Interviewer: The target is a NIPSNAP family protein from Actinoplanes, and the site is a surface where helices, strands and loops meet. The binder is a nanobody, numbered sequentially along its chain rather than by an antibody scheme.

Target sequence: MITCVVHYTIDPAQIPAFERFAHEWMRLVAAHGGIHHGYFLPAEGASDRAEALFSFDSLAAYEQYRTRFGVDPEFIAADRIRDESGCVLRYERTFMRPLLPPAA

Starting nanobody: DVQLVESGGGLVQAGGSLRLSCAASGFTFSDYSMYWGRQAPGKGREWVSGISWGTGVTAYASSVKGRFTISRDNAKNTLYLQMNNLKPEDTALYYCVKDNERGGPLRRRIDGFEYWGQGTQVTVSS

How do they meet?

Designer: All the structures and changes in binding here are predictions, not measurements. In the nanobody's CDR2 loop, S52 and T55 hydrogen-bond to target D83, with W53 and V57 packing nearby. Its CDR3 loop contributes P105, L106 and R108. This is our working design until a superior candidate replaces it.

Interviewer: What happens with L106R?

Designer: Binder L106 rests against target D83 and makes a backbone hydrogen bond to it. With arginine, computed binding goes down sharply, and no reliable binding arrangement emerges. A positive charge beside an aspartate sounds attractive, but this position may need a nonpolar side chain.

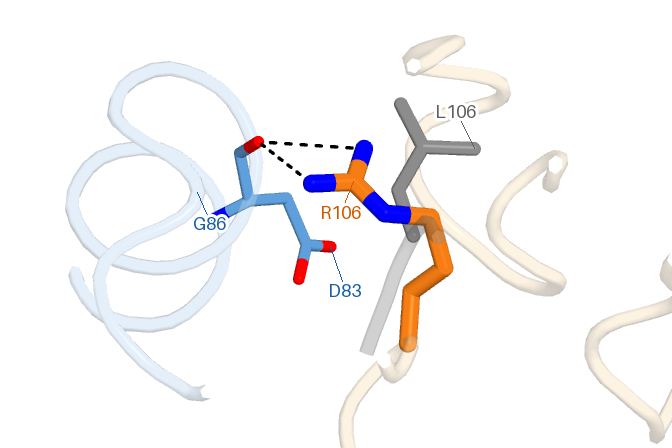
L106R beside target D83 and G86, with the old side chain gray, the new one orange and target residues blue. The close-ups each come from a single predicted structure, whose polar contacts are dashed; the text follows the consensus of the predictions, so the two can differ.

Interviewer: And P105Q?

Designer: The proline lies against target R82, V88 and Y91. This candidate is far superior by the score and becomes the working design. Glutamine still contacts target R82 and Y91, adds a backbone hydrogen bond to Y91, and reaches Y8 to hydrogen-bond there. Binder E101 also engages Y91, though L106 loses its backbone bond. The gain probably reflects a longer polar side chain and a backbone NH, which proline lacks.

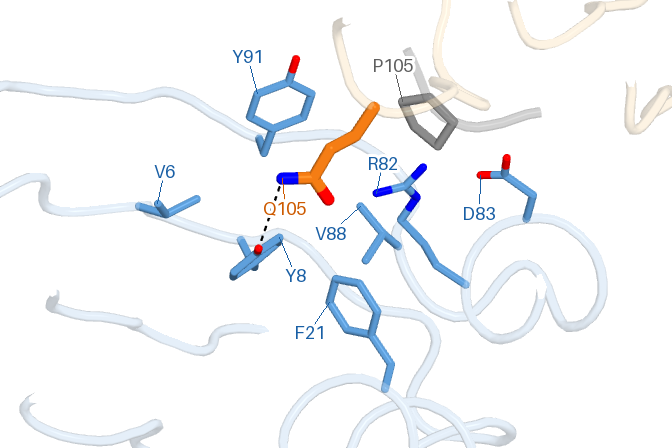
P105Q among target residues including Y8, R82, V88 and Y91.

Interviewer: What about G103Q+L106F?

Designer: Binder G103 grazes target R66, while L106 sits against D83. Computed binding goes up, so both mutations are carried forward. Q103 only brushes target R66 and F69, F106 stays on D83, and binder R107 and R109 come close to target R90. The aromatic ring may pack better, or replacing glycine may steady the loop, but neither mutation can be credited alone.

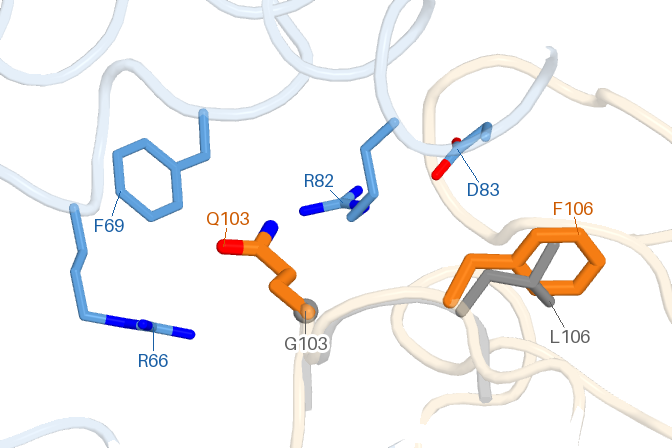
G103Q+L106F with target R66, F69, R82 and D83.

Interviewer: How does R108T fare?

Designer: Binder R108 hydrogen-bonds to the backbone of target D83, contacts G86 and L89, and pairs its own backbone with that of L89. The threonine candidate is far inferior by the score and cannot be placed on the target with confidence. A short, branched side chain presumably cannot span that stretch.

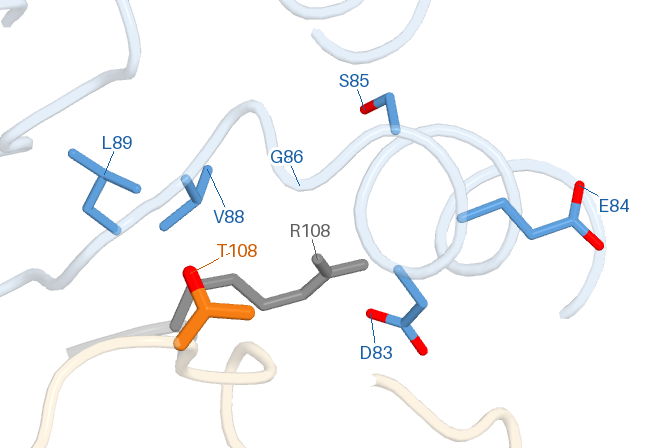
R108T laid onto the earlier design's pose, near target D83, G86 and L89.

Interviewer: Next door, what does R107V do?

Designer: Binder R107 leans on target R90. Valine sends computed binding up and joins the working design. It lies along target L89, R90 and Y91. The likely benefit is that a compact, strand-favoring residue fits this target strand while removing a positive charge from beside R90.

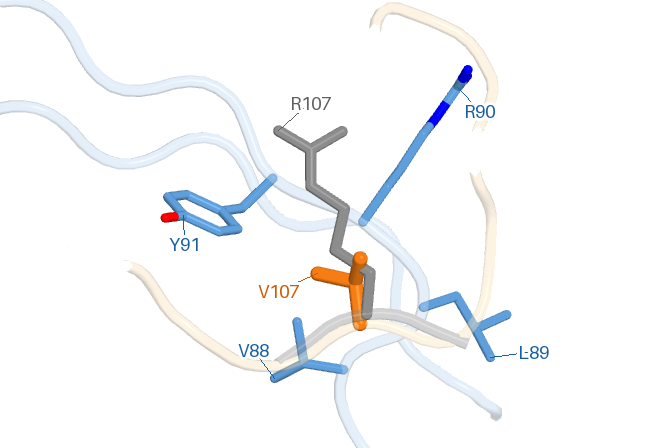
R107V alongside target V88, L89, R90 and Y91.

Interviewer: And V107W at the same position?

Designer: Starting from valine's contacts with target L89, R90 and Y91, computed binding goes down steeply. Tryptophan touches the same residues, but contacts elsewhere rearrange: despite some gains in CDR2, binder S52 loses its hydrogen bond to target D83, and binder R102 its bond to R66. The large ring seems to fit only by displacing the nanobody.

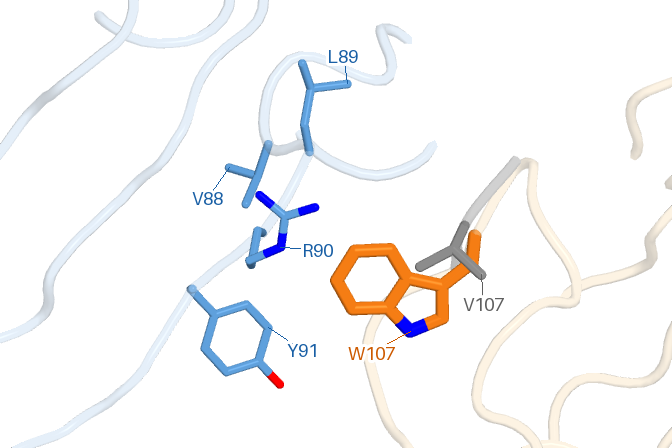
V107W near target V88 through Y91, with the old binder laid onto the new pose.

Interviewer: What comes of R102Y?

Designer: Binder R102 makes a backbone hydrogen bond to target R66, placing like charges close together. By the score, tyrosine is inferior. The bond survives and the charge repulsion is gone, but binder V107 loses target R90 and binder R108 loses L89. Disturbing the rest of the loop may outweigh any local relief.

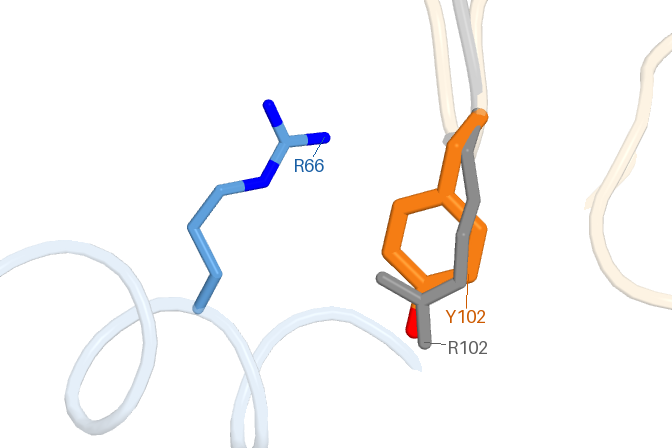
R102Y beside target R66.

Interviewer: How about G104E+D111G?

Designer: Binder G104 lightly touches target R66, R82 and Y91, and D111 forms a salt bridge with target R90. Computed binding goes down a long way. E104 meets target Y91 and forms a salt bridge with R93, but G111 has no lasting contact, the nanobody shifts, and binder E101 loses its hydrogen bond to Y91. Crowding at 104, the missing bridge at 111, or both could be responsible.

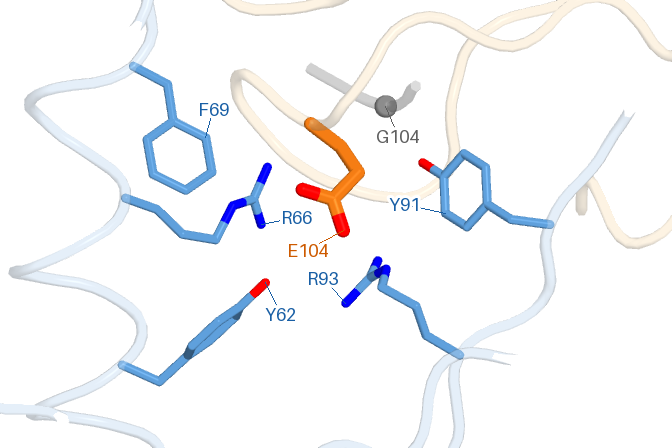
G104E with target Y62, R66, F69, Y91 and R93.

Interviewer: What does G104A do on its own?

Designer: It replaces that same glycine, with its faint contacts, and the candidate is inferior by the score. Alanine merely skims target Y91. New hydrogen bonds form elsewhere, but binder E101 again loses its bond to Y91, and V107 comes away from target R90 and Y91. Since a methyl group is enough to do this, the loop probably needs glycine's small size or backbone freedom.

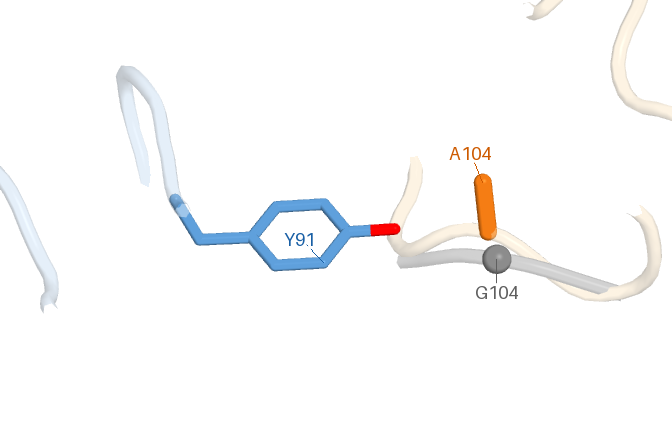
G104A next to target Y91.

Interviewer: And F106W?

Designer: The phenylalanine rests on target D83. With tryptophan, computed binding goes down heavily. The new ring still contacts D83, but binder R108 loses its packing and backbone pairing with target L89, and V107 trades target R90 for V88. The extra bulk may push the neighboring residues out of position along the strand.

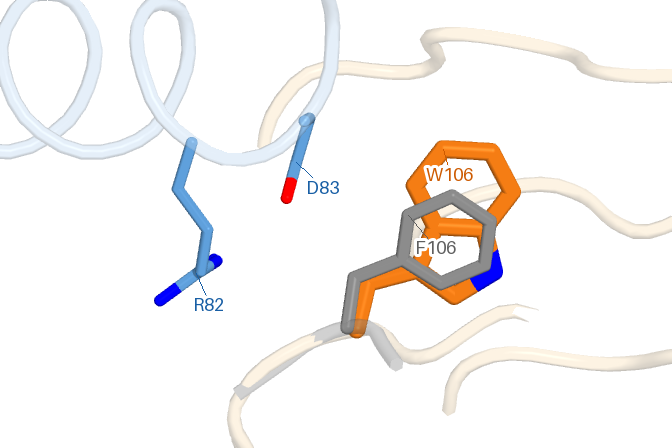
F106W beside target R82 and D83.

Interviewer: Where does R102A+D111S land?

Designer: Binder R102 has its backbone bond to target R66, and D111 its salt bridge to R90. The pair is inferior by the score. Alanine keeps the backbone bond, serine scarcely reaches R90, and binder R108 stops packing against target L89. Losing the salt bridge is a plausible cause, although the mutations' effects cannot be separated.

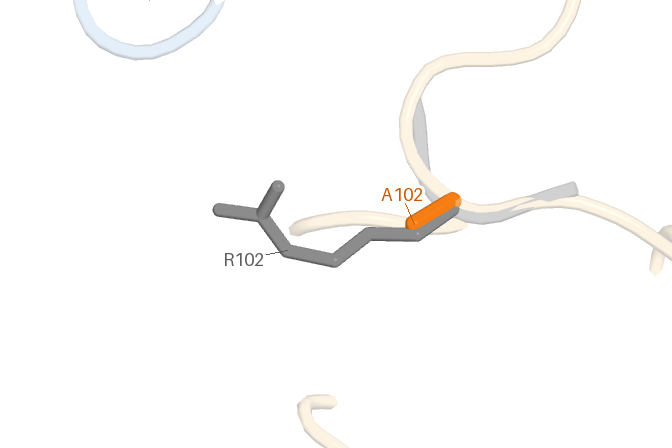
R102A, with no target residue near enough to be drawn.

Interviewer: Over in CDR2, what about T55P?

Designer: The threonine contacts target D79 and R80 and hydrogen-bonds to D83. Here computed binding goes down. Proline makes only glancing contact with target I76 and R80, and binder S52 also loses its bond to D83. Proline has no hydroxyl and constrains the backbone, which likely undoes the hydrogen bonding around that aspartate.

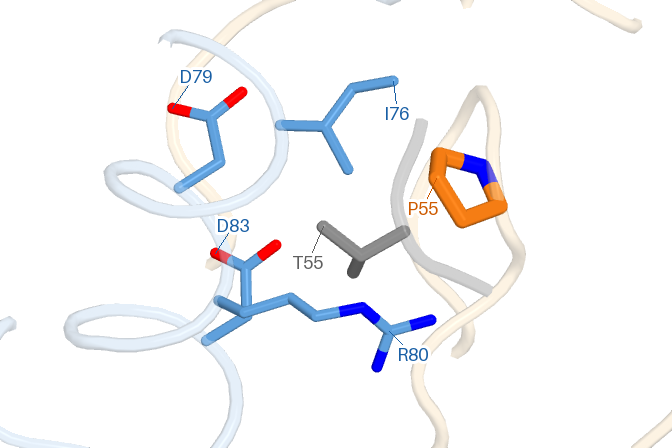
T55P with target I76, D79, R80 and D83.

Interviewer: What happens with V57H?

Designer: Binder V57 sits against target D83 and E84, on a helix. Histidine makes the candidate far inferior by the score. It contacts target G33 instead, outside the site, while binder S52 loses its bond to D83 and T55 leaves target D79 and R80. The larger, polar ring apparently cannot settle where valine does.

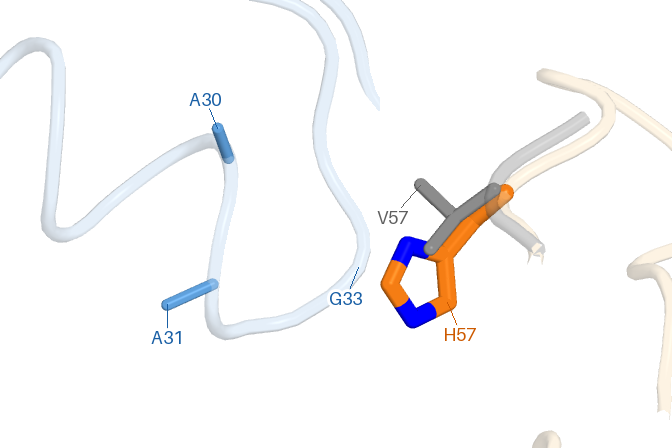
V57H near target A30, A31 and G33, with the old binder laid onto the new pose.

Interviewer: Back in CDR3, what does R108G give?

Designer: It removes the side chain that reaches the backbone of target D83 and lies across G86 and L89. Computed binding goes down drastically, leaving no dependable model of the complex. Glycine could in principle still pair its backbone with L89, so the arginine side chain itself appears to matter.

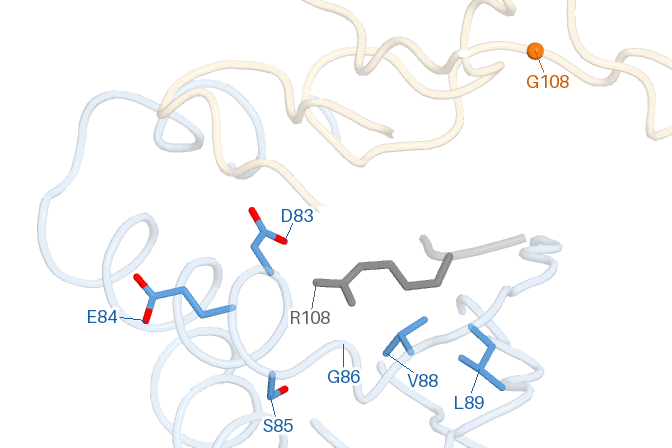
R108G laid onto the earlier design's pose, near target D83, G86 and L89.

Interviewer: And R108N+R109F?

Designer: Alongside R108 and those contacts, binder R109 touches target L89 and pairs backbones with it. The score puts this candidate as inferior to the working design. N108 only brushes target G86, V88 and L89, F109 lies against R90, and binder D111 loses its salt bridge. A looser hold on the strand is the likely cause, though either mutation could contribute.

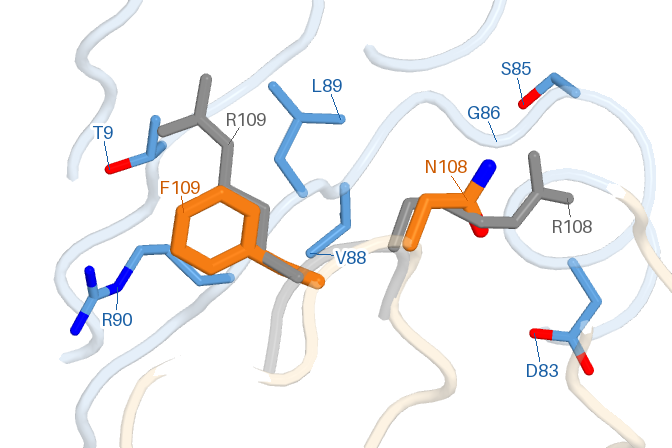
R108N+R109F among target residues including G86, V88, L89 and R90.

Interviewer: What about R108T+R109P?

Designer: The same arginines are replaced, both backbone partners of target L89. Computed binding goes down by a wide margin. T108 hardly reaches target V88 and L89, P109 just grazes L89, and binder D111 again loses its bridge to R90. Proline cannot donate a backbone hydrogen bond, which may hurt, but R108T alone already causes a large predicted loss.

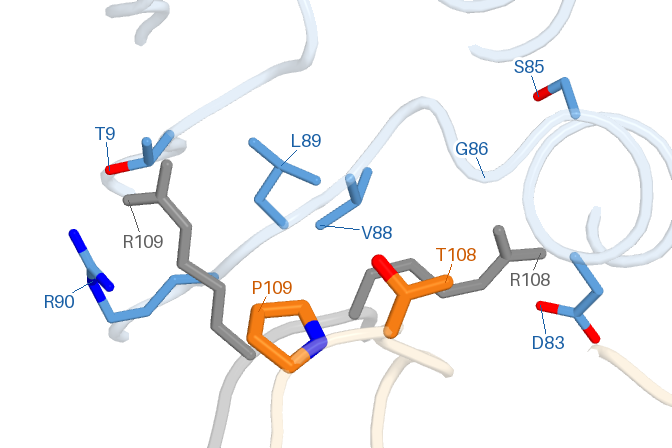
R108T+R109P among target residues including D83, V88, L89 and R90.

Interviewer: Which design is best overall?

Designer: The working design carrying P105Q+G103Q+L106F+R107V. It is far superior to the start by the score, and its interface is predicted with confidence.

Final sequence: DVQLVESGGGLVQAGGSLRLSCAASGFTFSDYSMYWGRQAPGKGREWVSGISWGTGVTAYASSVKGRFTISRDNAKNTLYLQMNNLKPEDTALYYCVKDNERQGQFVRRIDGFEYWGQGTQVTVSS

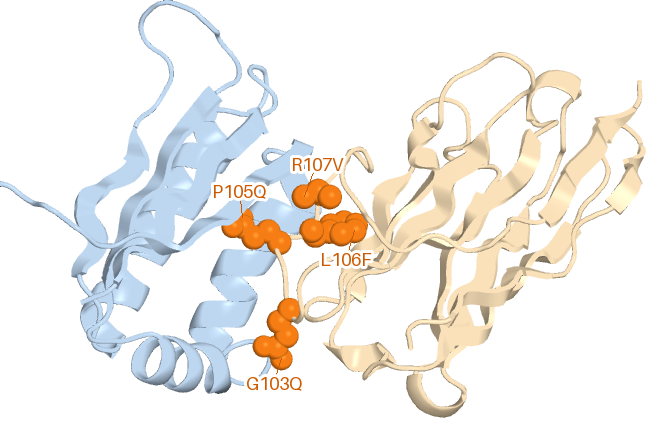
The whole final complex, with the target pale blue, the binder pale orange and side chains that differ from the start as orange spheres.

Interviewer: So what does this target want from a binder?

Designer: In CDR3, the predictions favor glutamine at 105, hydrogen-bonding to target Y8 and Y91, and a compact valine at 107 along the strand. They favor arginine at 108, reaching the backbone of target D83, with the backbones of 108 and 109 paired to target L89. Acidic side chains at 101 and 111 meet target R93 and R90. Position 106 accommodates leucine or phenylalanine, while 104 does best as glycine and 102 as arginine, despite the nearby like charge. In CDR2, they favor small hydroxyl side chains at 52 and 55 around target D83, with valine at 57 against the helix and W53 on target F69 and G70.

The predictions argue against tryptophan at 106 or 107, arginine at 106, histidine at 57, proline at 55 and shortening 108. A new local contact is not enough if the rest of the nanobody loses its hold on target D83 or the strand from L89 to Y91.